Student: What chemical problem does this site on Protein DsrB from Chimaeribacter pose for an antibody Fv? These are the sequences, numbered sequentially along each chain.

Target: MQVNDLVTVKTDGGPRREGVILAVEQFNEGVMYLVQLEDYPTGIWFFNEVDSLDGTFVEPRTPPSSS

Starting design: VH: QVQLQQSGPELVRPGASVKMSCKASGYTIDYYFIHWVKQRPGQALEWIGMIFFYNGMTTLNQKFRGKATLNVDKSSNTAYMQLSSLTSEDSAVYYCARGNLGFDYWGQGTTLTVSS VL: DIQMTQSPASLSASVGETVTITCRASENINNFLTWYQQKQGKSPQLLVYNANNLAEGVPSRFSGSGSGTQFSLKINSLQPEDFGGYFCQHSLGSPKTFGGGTKLEVK

Tutor: The binder has to cover aromatic and aliphatic side chains on the target's strands while accommodating the glutamates among them, which are costly to bury without partners. The structures here are modeled, so read every effect on binding as a prediction, not a measurement.

Student: The first trial combines heavy T58I in CDR-H2 with light G93H and K96N in CDR-L3. What happens?

Tutor: Predicted affinity falls sharply. Heavy T58 and light G93 only graze the target, whereas light K96 forms a salt bridge with target E25. The variant cannot be placed reliably. Losing the positive charge is a plausible cause, though three mutations share the result.

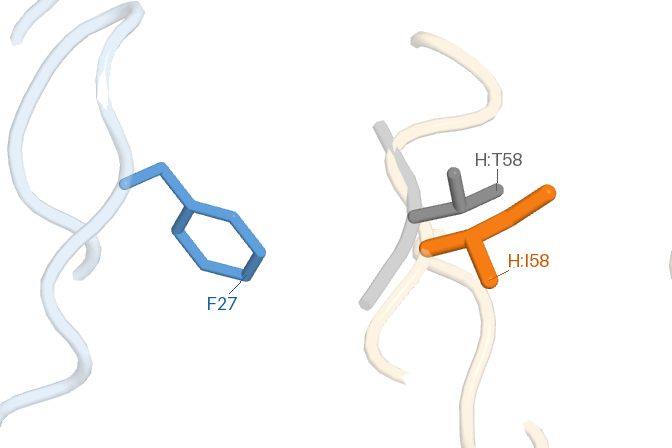
Heavy T58I near target F27, with the old side chain gray, the new one orange and the target blue. In every panel, a dashed line is a polar contact in that particular model; the text follows the consensus of the predictions, so the two can differ.

Student: What about light N30L in CDR-L1 with light K96A?

Tutor: It ranks far lower than the start, with no dependable binding geometry. Light N30 has no steady contact to lose, but alanine at light 96 cannot pair with target E25. Both trials remove that lysine, which suggests the salt bridge matters.

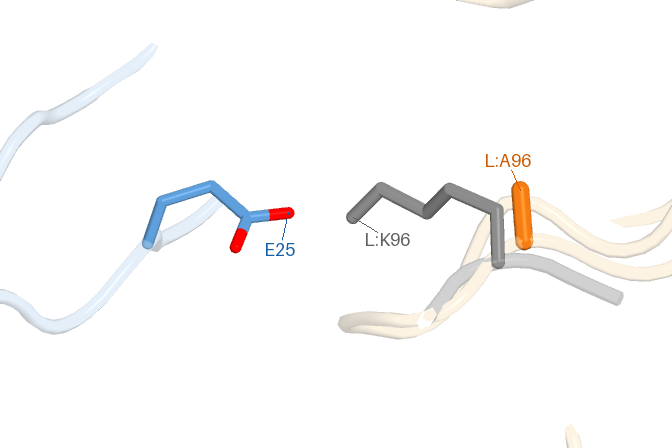
Light K96A beside target E25.

Student: And heavy N100T in CDR-H3?

Tutor: It ranks higher and becomes the working design. Asparagine rests against target L34 and hydrogen-bonds to the backbone of target T42; threonine keeps only the L34 contact. Its methyl group may suit that leucine, but the contacts alone do not explain the gain.

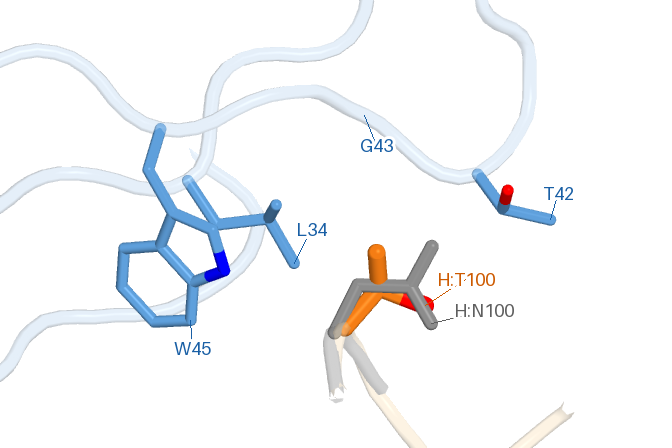
Heavy N100T among target L34, T42, G43 and W45.

Student: How do heavy F52L and M57G, both in CDR-H2, fare?

Tutor: They are predicted to weaken binding greatly. In the working design, heavy F52 covers target M32 and W45, and heavy M57 lies across target F27, E29 and F47. The variant's placement is uncertain. Removing a ring and a whole side chain probably leaves too little to cover this largely nonpolar patch.

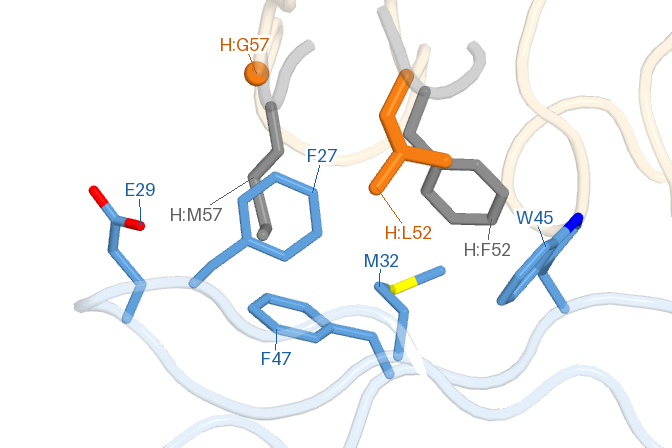
Heavy F52L and M57G with target F27, E29, M32, W45 and F47.

Student: What of heavy I29F and F33L in CDR-H1, plus heavy F53Y?

Tutor: Predicted affinity falls. Heavy F33 touches target F27, M32 and W45, but leucine reaches only the latter two. Heavy M50 picks up target F27 and heavy M57 picks up target M32, apparently without compensating. Heavy 29 and 53 make no steady contact before or after, so the missing ring is the likeliest cause.

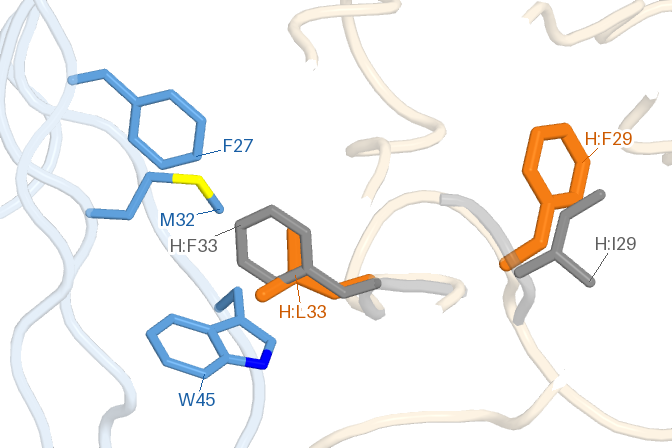
Heavy F33L and I29F with target F27, M32 and W45.

Student: Suppose the mutations are heavy Y31R, F33S and F52Q.

Tutor: That variant ranks much lower. Heavy Y31 normally sits against target Y40 and I44, with a backbone hydrogen bond to target W45, while both phenylalanines meet target M32 and W45. No trustworthy complex emerges, presumably because polar side chains replace three aromatic surfaces poorly.

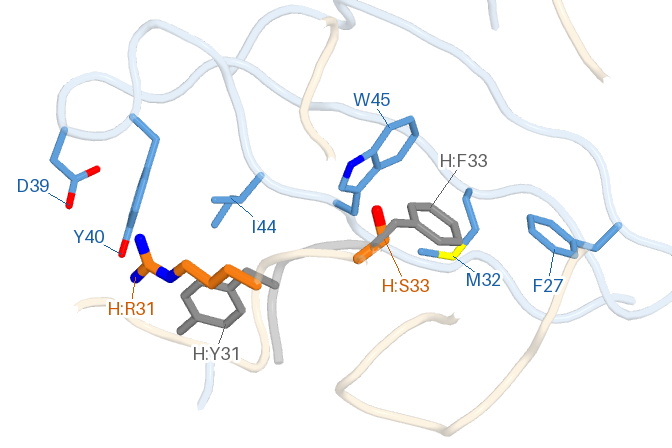
Heavy Y31R and F33S, overlaid on the earlier design's pose, with target F27, M32, Y40, I44 and W45.

Student: What do heavy F53H and N55R in CDR-H2 do?

Tutor: Predicted affinity is about unchanged, so neither is kept. Heavy N55 only brushes target F47, whereas arginine forms a salt bridge with target E49. Heavy Y54 gains contacts with target F47 and E49, heavy Y31 loses target Y40, and heavy 53 stays unengaged. The cost of stripping water from the charges may offset their attraction.

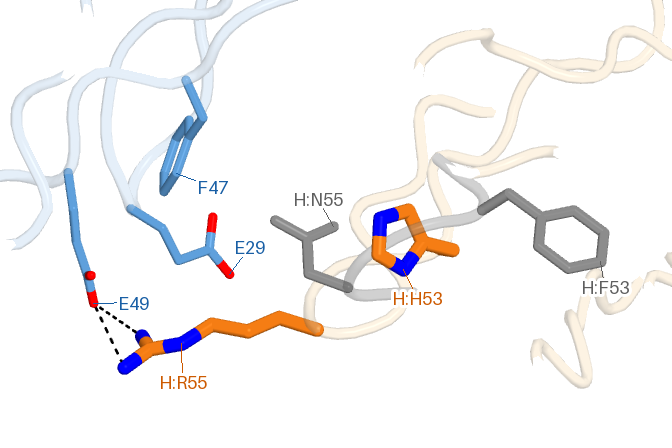
Heavy N55R and F53H with target E29, F47 and E49.

Student: And heavy M57L with light G93T?

Tutor: Predicted affinity rises, and both join the working design. Leucine meets the same target F27, E29 and F47 as methionine, while light 93 gives up a faint contact with target E25. The less flexible leucine may fill the space at a lower entropic cost, but neither mutation is tested alone.

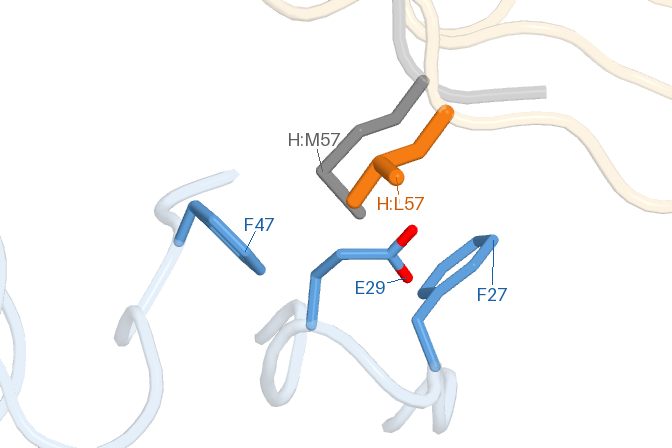
Heavy M57L against target F27, E29 and F47.

Student: How does heavy N55R do by itself?

Tutor: It ranks about level and is left out. Asparagine's glancing contacts with target M32 and F47 give way to packing against F47 and a salt bridge with target E49, and heavy L57 reaches target M32. Extra contacts need not raise predicted affinity.

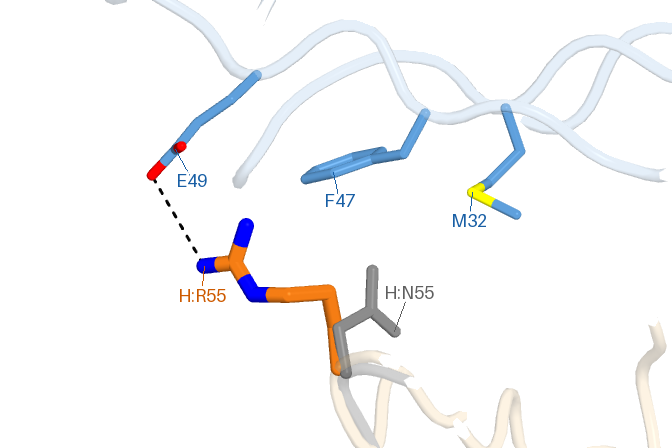
Heavy N55R with target M32, F47 and E49.

Student: What if heavy F53H and N55R come with light A55G in CDR-L2?

Tutor: The ranking hardly moves, and the working design stays. The arginine again pairs with target E49, and heavy Y54 touches target F47 and hydrogen-bonds to E49. Neither heavy 53 nor light 55 holds a target contact in either form.

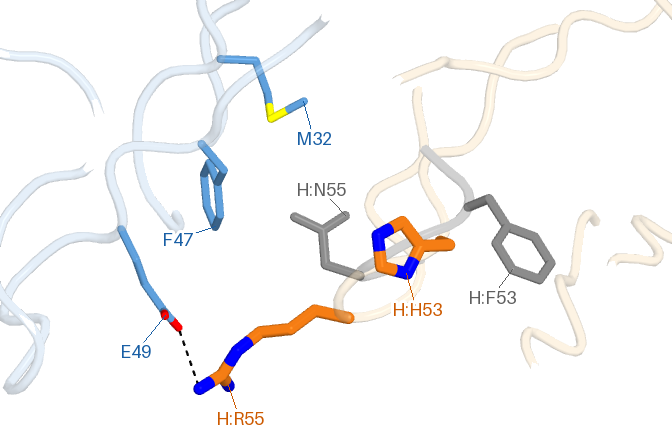
Heavy N55R and F53H with target M32, F47 and E49.

Student: And light A55G alone?

Tutor: Predicted affinity holds steady, so it is not adopted. Neither alanine nor glycine engages the target, and the methyl group seems dispensable.

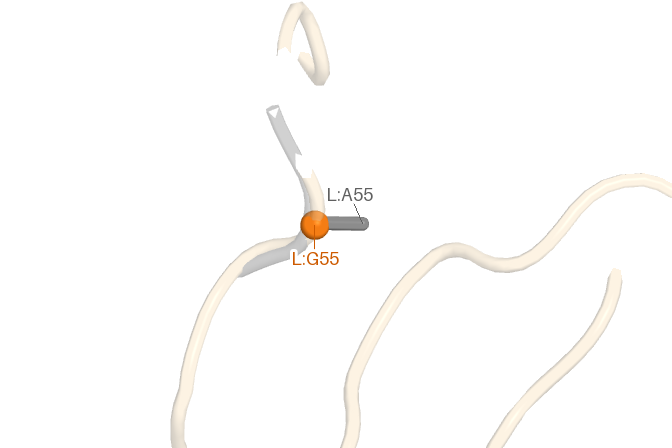
Light A55G, with no target residue close enough to draw.

Student: What about heavy N55R together with light A55G?

Tutor: The pair ranks about the same as the working design and is set aside. As with heavy N55R alone, arginine meets target F47 and E49, and heavy L57 adds target M32. The glycine contributes no contact.

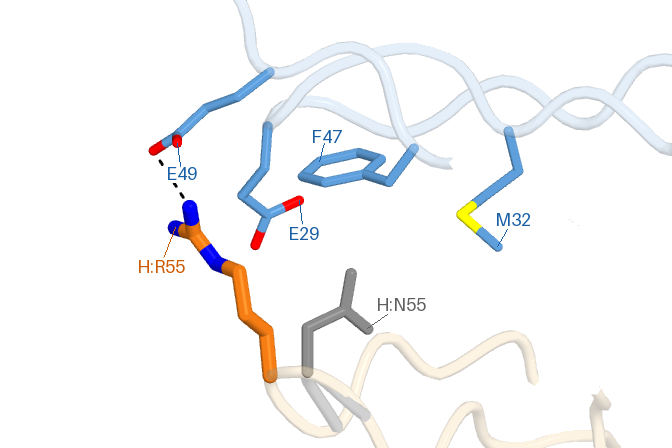
Heavy N55R with target E29, M32, F47 and E49.

Student: How about heavy F33A, L57A and T100N?

Tutor: Predicted affinity falls steeply. Alanine at heavy 33 loses target F27 and M32 and scarcely reaches W45, while alanine at heavy 57 keeps only target F27. Heavy 100 still touches target L34, and light F32 loses target A23. Heavy F52 and Y54 pick up target F27 and F47, respectively. Lost nonpolar bulk probably dominates, though undoing the favorable threonine may contribute.

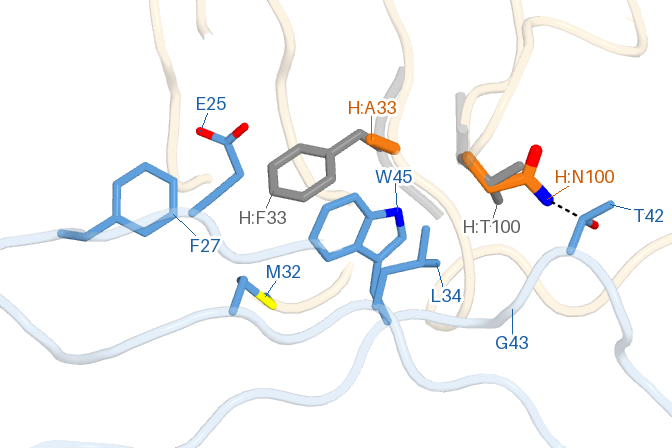
Heavy T100N and F33A with target residues including F27, M32, L34, T42 and W45.

Student: What happens with heavy I29F, heavy N55R and light A55G?

Tutor: Together they are predicted to strengthen binding, and all three enter the working design. The arginine bridges to target E49, heavy Y54 gains target F47, and heavy L57 gains target M32. Since the other two mutations are neutral as a pair, heavy I29F appears to make the difference here, despite having no steady target contact. It may settle CDR-H1 from within, although it also appears in the lower-ranked variant carrying heavy F33L and F53Y.

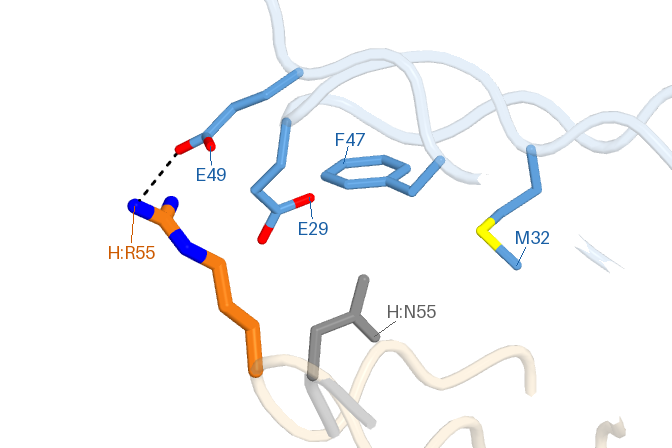
Heavy N55R beside target E29, M32, F47 and E49.

Student: And heavy F52H?

Tutor: It ranks lower, so phenylalanine stays. Histidine keeps target M32 but loses W45. Nearby, heavy Y54 loses target F47, and heavy R55 trades its salt bridge for packing against target M32 and F47. The smaller, more polar ring seems a poorer partner for the tryptophan.

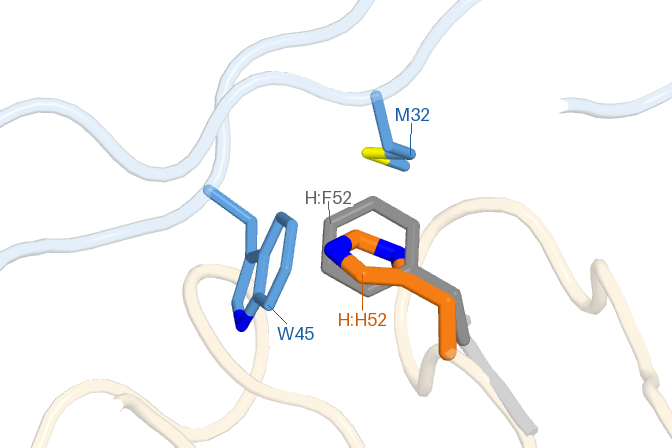
Heavy F52H with target M32 and W45.

Student: Which design ranks highest overall?

Tutor: The one carrying heavy I29F, N55R, M57L and N100T with light A55G and G93T. It ranks far higher than the start, and its interface is modeled with confidence.

Final design: VH: QVQLQQSGPELVRPGASVKMSCKASGYTFDYYFIHWVKQRPGQALEWIGMIFFYRGLTTLNQKFRGKATLNVDKSSNTAYMQLSSLTSEDSAVYYCARGTLGFDYWGQGTTLTVSS VL: DIQMTQSPASLSASVGETVTITCRASENINNFLTWYQQKQGKSPQLLVYNANNLGEGVPSRFSGSGSGTQFSLKINSLQPEDFGGYFCQHSLTSPKTFGGGTKLEVK

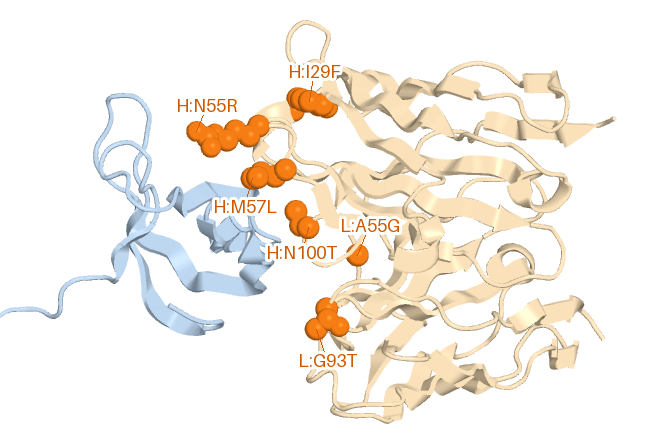
The whole final complex, with the target pale blue, the binder pale orange and side chains that differ from the start as orange spheres.

Student: So what does this target want from a binder?

Tutor: The predictions favor phenylalanines at heavy 33 and 52 over target M32 and W45, with leucine at heavy 57 across target F27 and F47. They favor threonine at heavy 100 beside target L34 and, apparently, a positive charge at light 96 for target E25. The best model also keeps heavy Y31 and Y32 on target I44, heavy L101 on target L22 and L34, and backbone hydrogen bonds from heavy Y31 and G99 to target W45, though none is tested alone. Arginine at heavy 55 can reach target E49, but accompanies a predicted gain only alongside heavy F29. Designs rank lower when the central nonpolar side chains shrink or turn polar, or when light K96 is among the residues replaced, so those are the changes to avoid.